# A nanobody against the C-phycoerythrin alpha chain

A glutamate projects from a helix of the C-phycoerythrin alpha chain, part of a light-harvesting protein from Pseudanabaena tenuis. The starting nanobody lays its third binding loop, CDR3, across this residue, while CDR1, CDR2 and the framework meet the helical surface nearby.

Target sequence: MKSVVTTVISAADAAGRFPSTSDLESVQGSIQRAAARLEAAEKLANNIDAVAKEAYNAAIKKYPYLNNAGEANSTDTFKAKCARDIKHYLRLIQYSLVVGGTGPLDEWGIAGQREVYRSLGLPTAPYVEALSYARNRGCSPRDLSPQALTEYNALLDYAINSLS

Starting nanobody: EVQLVESGGGVVQPGGSLRLSCAASGFTFSKQDMYWYRQAAGIERELIASIYSNGNTNYVDSVKGRFTISRDNSENTMYLQMNSLRAEDTGLYYCTAARMRFSPGYYETFQYWGQGTLVTVSS

Backbone model:
Amino acid sequence: MKSVVTTVISAADAAGRFPSTSDLESVQGSIQRAAARLEAAEKLANNIDAVAKEAYNAAIKKYPYLNNAGEANSTDTFKAKCARDIKHYLRLIQYSLVVGGTGPLDEWGIAGQREVYRSLGLPTAPYVEALSYARNRGCSPRDLSPQALTEYNALLDYAINSLS
Amino acid sequence: EVQLVESGGGVVQPGGSLRLSCAASGFTFSKQDMYWYRQAAGIERELIASIYSNGNTNYVDSVKGRFTISRDNSENTMYLQMNSLRAEDTGLYYCTAARMRFSPGYYETFQYWGQGTLVTVSS
């Protein structure tokens, strides 16, 4: 699972070298932002059911066919998968905040699923809408410090751009 | 480098209006979320209004209906129109922006703040 720490160490080990000054500065930068990331992770965890439900409703509102799709893509099966996947992405956002990197999103979610969806022509738009809602809504935007809000938004932007 | 310069602060009577401006440079303004924070004496900075790159806005309850955040992407400027000002609106008003930079496996964030512009609401 990739974070700034594991990325720096894995790269140095693969090259048979010590981490550079630049590598160590990246680790120090991540450590300095850790409190903000953990603030955002805690607030998201505390509000995840509400955020996920609202994000799902936003996706359904923008893409009404999810309510009444034909039998070729069973509406109940697709809606259940969509709701589960939205909460799963939000959990991976929370994990990425904790580790200080994009590894949980890259390795357990977005990159592999994005390639499958693109190759098969499956829609990612409902997930993009749900994550965009979560970004605009925030987990508790008026309660987050400026630094925590920036960390939250950064990882949501990463996920949105990766699925787009 | 990134610069944020607030202007438009001043002294105004209760019920009056002010329009704050934040001139931005050093980044792609149209792609950035922008925020207004205020700080009253002895209190932590509080977020009061947000404007996202897609144009959506958000406000804290204490300013809803009285303040309007807006942006002009052609002028790289964010605004805060403040109407029906109250004594409790007195404080130093900051505009802020955040940037992100992504690398394989990790990311960095950067916070930028203006110098602040003082708003005083007094009779």
């Amino acid at each position: 699972m990739k974070s700034v720490v594991t990325t720096v160490i894995s790269a140095a080990d693969a090259a048979g070298r010590f981490p550079s000054t630049s590598d160590l500065e990246s680790v120090q930068g991540s450590i300095q932002r850790a409190a903000a990331r953990l603030e955002a992770a805690e607030k998201l965890a505390n509000n995840i059911d509400a955020v996920a439900k609202e994000a799902y409703n936003a996706a359904i509102k923008k893409y009404p066919y999810l309510n009444n799709a034909g039998e070729a893509n069973s509406t109940d099966t697709f809606k259940a998968k969509c709701a589960r996947d939205i909460k799963h992405y939000l959990r991976l956002i929370q994990y990425s905040l904790v580790v200080g990197g994009t590894g949980p999103l890259d390795e357990w979610g977005i990159a592999g699923q994005r390639e499958v969806y693109r190759s098969l022509g499956l829609p990612t738009a409902p997930y993009v809408e749900a994550l965009s809602y979560a970004r605009n809504r925030g987990c508790s935007p008026r309660d987050l410090s400026p630094q925590a809000l920036t960390e939250y938004n950064a990882l949501l932007d990463y996920a949105i751009n990766s699925l787009s | 480098e990134v610069q944020l310069v607030e202007s438009g602060g001043g002294v105004v009577q209760p019920g009056g209006s002010l329009r704050l401006s934040c001139a931005a440079s050093g980044f792609t303004f149209s792609k950035q979320d922008m925020y207004w924070y205020r700080q009253a004496a002895g209190i932590e900075r509080e977020l009061i209004a947000s404007i996202y790159s897609n144009g959506n806005t958000n406000y804290v309850d204490s300013v809803k209906g009285r303040f309007t955040i807006s942006r002009d992407n052609s002028e790289n400027t964010m605004y805060l129109q403040m109407n029906s000002l109250r004594a409790e609106d007195t404080g130093l008003y900051y505009c802020t922006a955040a940037r992100m930079r992504f690398s394989p496996g990790y990311y960095e964030t950067f916070q930028y703040w203006g110098q602040g512009t003082l708003v005083t609401v007094s009779s």

All structures and outcomes here are computed predictions, untested by experiment. Numbering runs sequentially along each chain, not by an antibody scheme. Mutations are always in the binder, and each variant is made from, and compared with, the best design so far.

## CDR2 and the middle of CDR3

The first variant combines Tyr52Ser and Met100Ile. In CDR2, Tyr52 lies against target Asn136 and hydrogen-bonds to its backbone; in CDR3, Met100 covers target Asn153 and Ala154. Predicted affinity is essentially unchanged, so the starting design stays. Ser52 only grazes target Arg135, and Ile100 keeps Ala154. Binder Asn58 settles against Asn136, perhaps compensating for the missing ring.

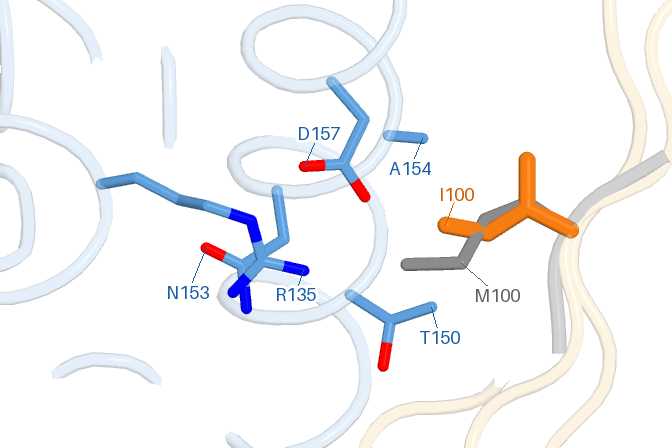
Met100Ile near target Asn153 and Ala154, with the old side chain gray, the new one orange and target residues blue. Only one of the repeated predictions is pictured each time, with dashes for its possible hydrogen bonds; the text follows the consensus of the predictions, so the two can differ.

Tyr106Asn replaces a CDR3 ring that touches target Val4, Thr7 and Ser26. The change is predicted to be neutral and is not kept. Asn106 reaches only Val4, suggesting that the ring's other contacts add little.

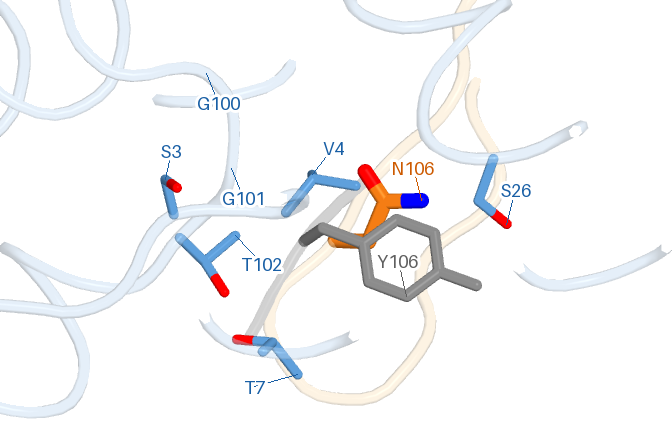
Tyr106Asn beside target Val4, Thr7 and Ser26.

Asn54Ser and Asn56Ile alter two CDR2 residues that skim target Asn136. With both in place, the nanobody is predicted to bind slightly better, and both are carried forward. Ser54 has no lasting contact, Ile56 rests on Asn136, and framework Leu47 meets target Pro141. Added packing may explain the gain, though neither mutation is tested alone.

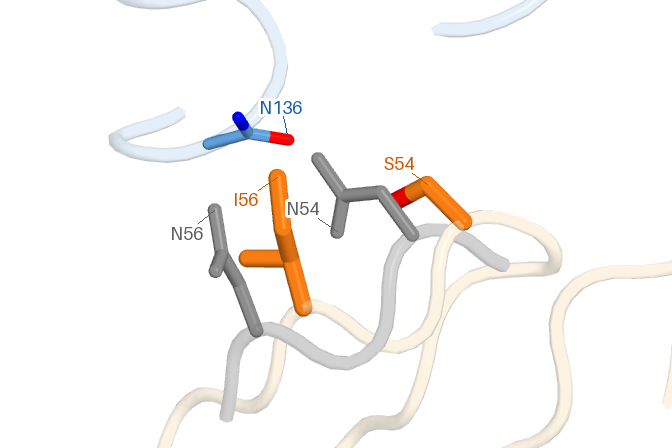
Asn54Ser and Asn56Ile beside target Asn136.

## CDR3 along the helix, CDR2 beside target Arg142

Tyr107Glu and Thr109Gln change the two CDR3 residues that hydrogen-bond to target Glu151. Tyr107 also lies against target Gly101, Ala154 and Leu155, and Thr109 against Thr150. Set against the best design so far, this variant is a far weaker predicted binder and is dropped. It has no reliable placement, so new contacts cannot be read. Losing the ring and putting a negative charge near Glu151 are plausible causes.

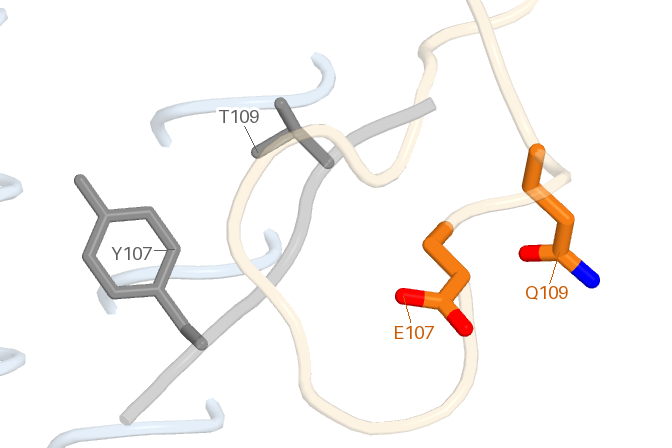
Tyr107Glu and Thr109Gln, with the earlier binder laid onto the new pose.

Asn58Asp changes a CDR2 residue that brushes target Asn136, and Phe102Tyr a CDR3 ring resting on target Ala154 and Tyr158. The complex is expected to be about as stable as before, and neither is kept. Asp58 forms a salt bridge with target Arg142, and Tyr102 hydrogen-bonds to the Ala154 backbone. Lost packing at binder Leu47, Ile56 and Val60 may offset these gains.

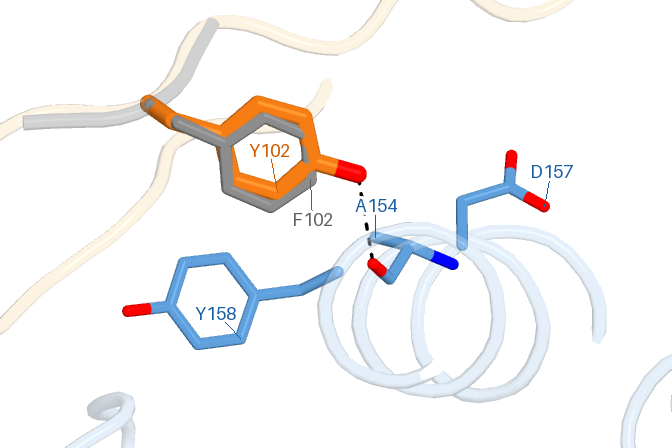
Phe102Tyr beside target Ala154, Asp157 and Tyr158.

The next variant pairs Asn58Asp with Thr109Ala, replacing the asparagine near target Asn136 and the threonine bonded to target Glu151. Predicted affinity goes down, and the pair is discarded. Asp58 again pairs with target Arg142. Ala109 touches target Thr150 and makes a backbone hydrogen bond to Gln147, but has no hydroxyl for Glu151, a likely cost.

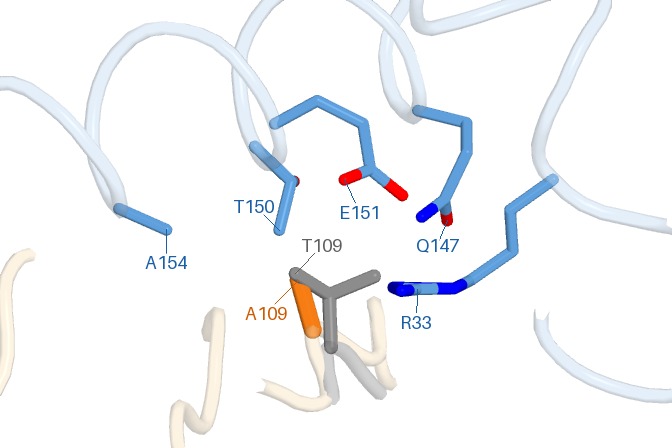
Thr109Ala near target Gln147, Thr150 and Glu151.

Asn58Asp alone changes just the residue grazing target Asn136. Computed affinity is about the same, and Asn58 stays. The salt bridge to target Arg142 forms without evident benefit, perhaps because water competes for both charges. The comparison points to Thr109Ala as the source of the preceding loss.

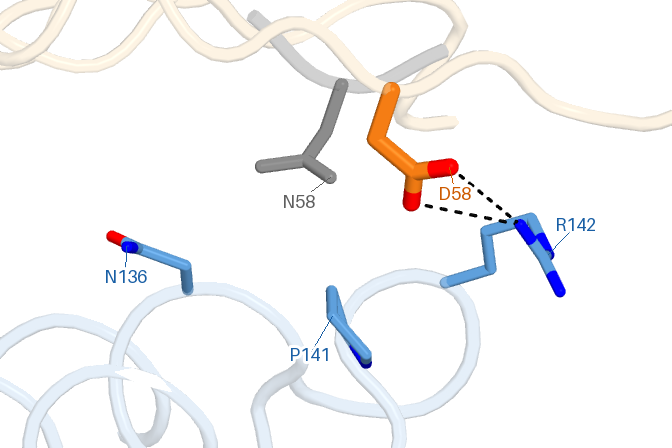
Asn58Asp near target Asn136, Pro141 and Arg142.

## Around target Ala154 and Val4

Phe102Tyr and Tyr106Asn now come together, replacing one ring on target Ala154 and Tyr158 and another on target Val4. The prediction is a better binder, and both are carried forward. Tyr102 keeps its packing and adds a hydrogen bond to the Ala154 backbone, while Asn106 still touches Val4. That bond may help, but each mutation has appeared in a neutral variant, and the contacts do not explain why this pairing gains.

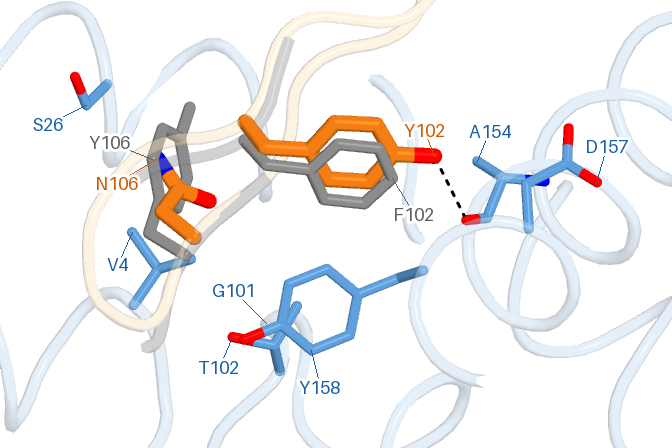
Phe102Tyr and Tyr106Asn with target Val4, Ala154 and Tyr158.

Tyr52Ser and Asn106Asp alter residues touching target Arg135 and Val4, respectively. With these in place, modelled binding is much the same, and neither is adopted. Ser52 makes no persistent contact, while Asp106 stays on Val4. Both positions appear tolerant.

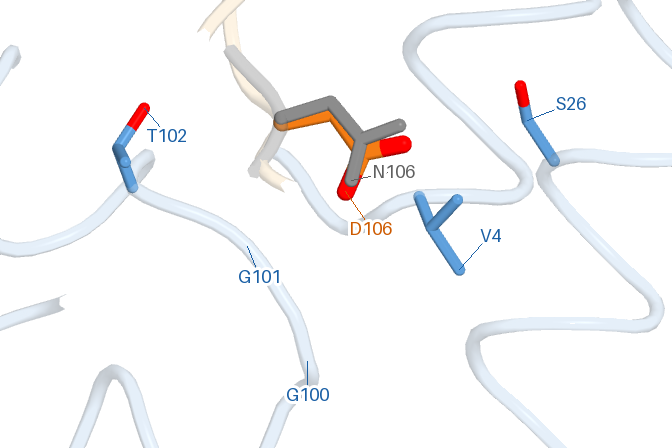
Asn106Asp near target Val4, Ser26 and Thr102.

Met100Ile returns alone, replacing the methionine across target Asn153 and Ala154. Against the best design so far, this is a slightly stronger predicted binder, and it is kept. Ile100 touches only Ala154. A stiffer, branched side chain may steady the loop, although no benefit shows in the earlier pairing with Tyr52Ser.

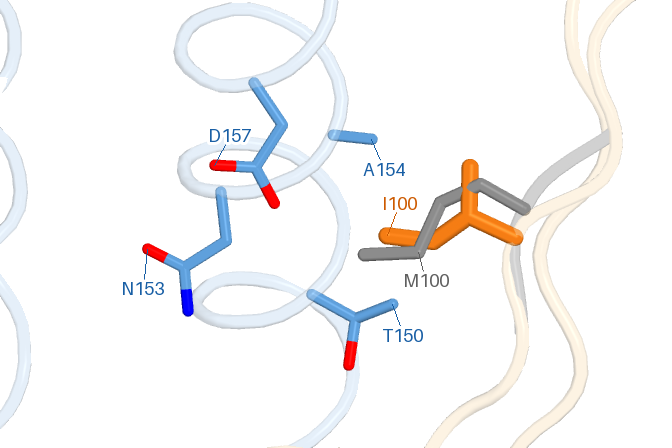
Met100Ile beside target Thr150, Asn153 and Ala154.

Ile100Tyr and Thr109Gln enlarge two residues: Ile100 sits on target Ala154, while Thr109 touches target Thr150 and bonds to Glu151. The complex is expected to be less stable, so both are dropped. The binder shifts, with Tyr100 taking the Glu151 bond and Gln109 lying against target Arg33. Binder Tyr35 and Tyr37 lose their former contacts, suggesting that the added bulk fits the original arrangement poorly.

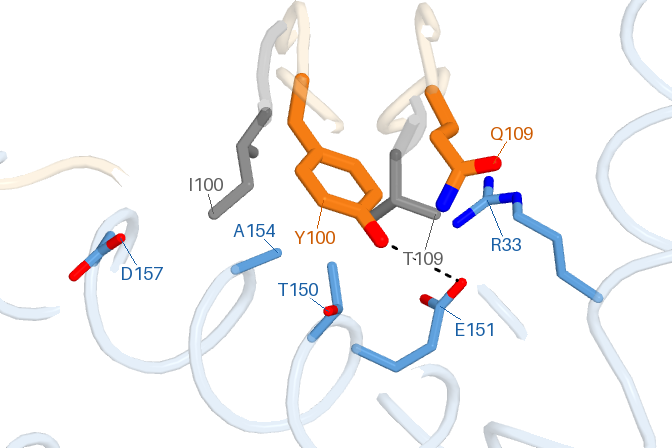
Ile100Tyr and Thr109Gln near target Arg33, Glu151 and Ala154.

## The two flanks of CDR3

Phe110Gln changes a residue with no regular target contact, and Gln111Leu one that touches target Pro146 and hydrogen-bonds to Thr150. Predicted affinity goes up slightly, and both are retained. Leu111 lies against target Pro146 and Gln147, while Gln110 remains off the target. Binder Glu108 gains a salt bridge to target Arg33, and Thr109 gains hydrogen bonds to Arg33 and Gln147. The pair may help by seating the neighbouring loop residues better.

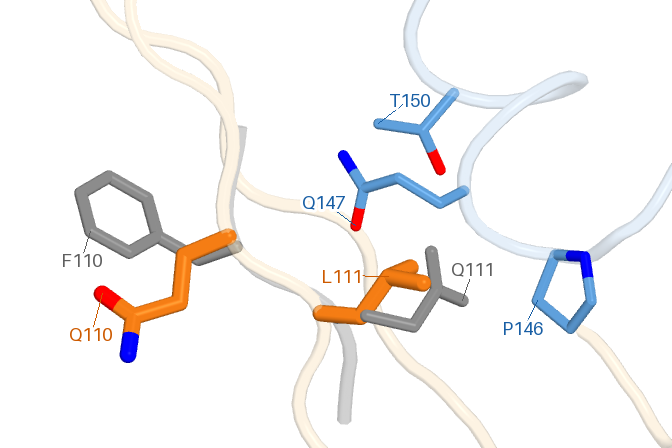
Phe110Gln and Gln111Leu with target Pro146, Gln147 and Thr150.

Ile56Asn restores the original residue beside target Asn136, while Thr109Glu replaces the threonine now bonded to target Arg33, Gln147 and Glu151. Computed affinity is greatly reduced, and the variant is discarded. The binder shifts, and although Asn56 hydrogen-bonds to Asn136, Glu109 scarcely reaches Arg33. The lost bonds and repulsion from Glu151 are likely causes, though the mutations are not separated.

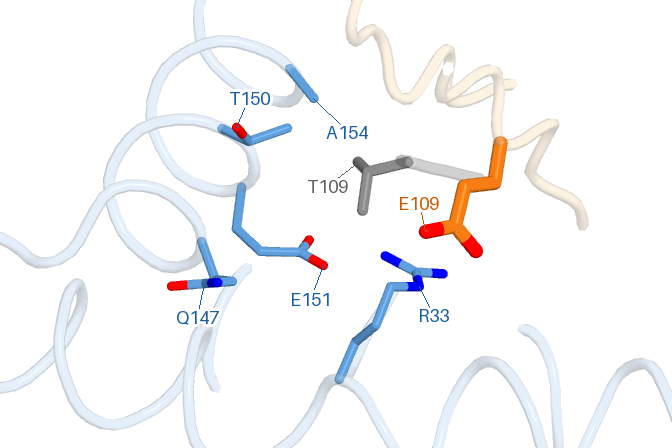
Thr109Glu near target Arg33, Gln147 and Glu151.

Ile100Phe and Tyr102Leu change two residues on target Ala154, of which Tyr102 also bonds to that backbone and touches Tyr158. The change is predicted to be roughly neutral and is not kept. Phe100 spans target Ala154 and Asp157, and Leu102 meets target Thr102, Ala154, Leu155 and Tyr158. Broader packing may make up for the missing hydrogen bond.

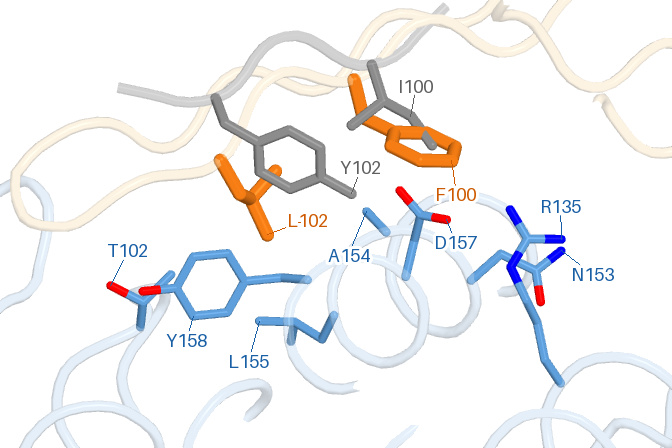
Ile100Phe and Tyr102Leu near target Ala154, Leu155, Asp157 and Tyr158.

Ile100Ser and Thr109Ser trim the residues resting on target Ala154 and on target Thr150 and Glu151. With both in place, the nanobody is predicted to bind far worse, and they are dropped. No dependable pose emerges. Serine retains a hydroxyl at 109, so lost packing or branching at either position may be responsible.

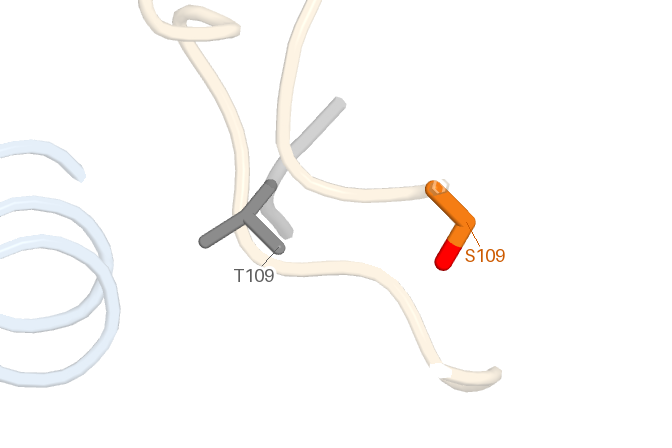
Thr109Ser, with the earlier binder laid onto the new pose.

## CDR2 beside target Arg135 and Asn136

Asn58Asp is tried again, now that Asn58 hydrogen-bonds to the backbone of target Asn136. The variant is a roughly equivalent predicted binder and is set aside. Asp58 holds no consistent contact here, which suggests that the asparagine's bond is dispensable.

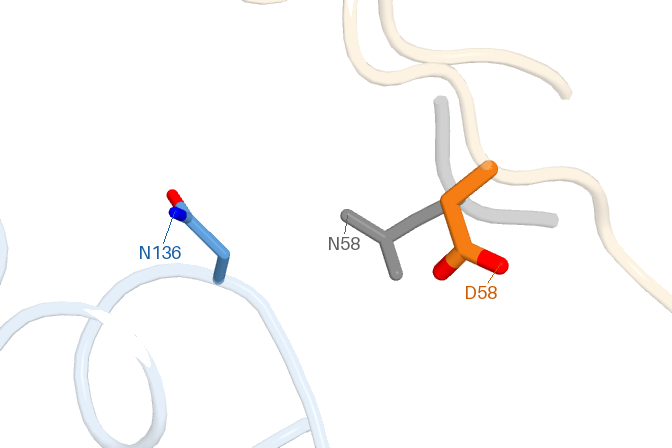
Asn58Asp beside target Asn136.

Tyr52Thr removes a ring lying across target Arg135 and Asn136. The complex is expected to be about as stable as before, and Tyr52 stays. Thr52 only brushes those residues, so the ring seems to contribute little, as the serine variants also suggest.

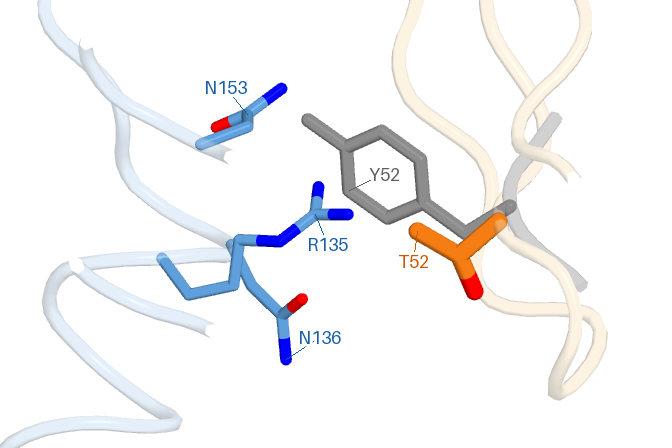
Tyr52Thr near target Arg135, Asn136 and Asn153.

## The interface as a whole

The best design overall carries Asn54Ser, Asn56Ile, Met100Ile, Phe102Tyr, Tyr106Asn, Phe110Gln and Gln111Leu. It is predicted to bind far better than the start, with a confidently modelled interface.

Final nanobody: EVQLVESGGGVVQPGGSLRLSCAASGFTFSKQDMYWYRQAAGIERELIASIYSSGITNYVDSVKGRFTISRDNSENTMYLQMNSLRAEDTGLYYCTAARIRYSPGNYETQLYWGQGTLVTVSS

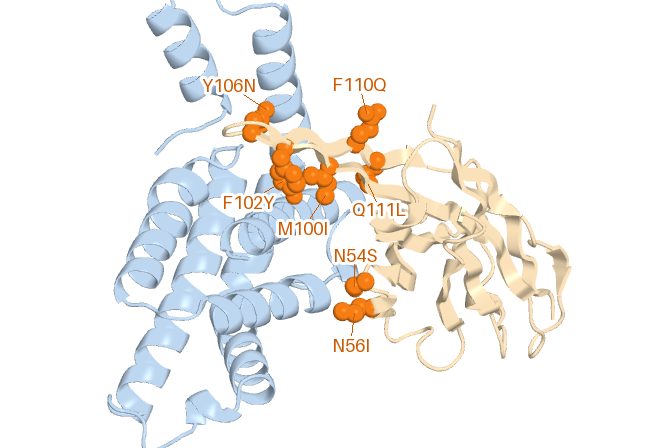
The final complex, with the target pale blue, the binder pale orange and side chains that differ from the start as orange spheres.

The predictions favor a CDR3 fitted closely around target Glu151 and Ala154. Binder position 109 appears to need threonine, which is small, branched and able to hydrogen-bond. Every variant replacing it fares worse, although each carries a second mutation. Binder Tyr107 offers both a ring and a bond to Glu151 and looks worth preserving, though it is never changed alone.

Nearby in the binder, the predictions favor a hydrophobic residue such as isoleucine at 100, tyrosine at 102 paired with asparagine at 106, and leucine at 111 paired with glutamine at 110. Phenylalanine at 100 with leucine at 102 does about as well. CDR2 is more forgiving: Ser54 with Ile56 helps slightly, position 52 accepts smaller residues, and a salt bridge from 58 brings no clear gain. The changes to avoid are those seen in the weaker predicted binders: acidic side chains facing target Glu151, loss of the hydroxyl at 109, and enlarging or shrinking positions 100 and 109 together.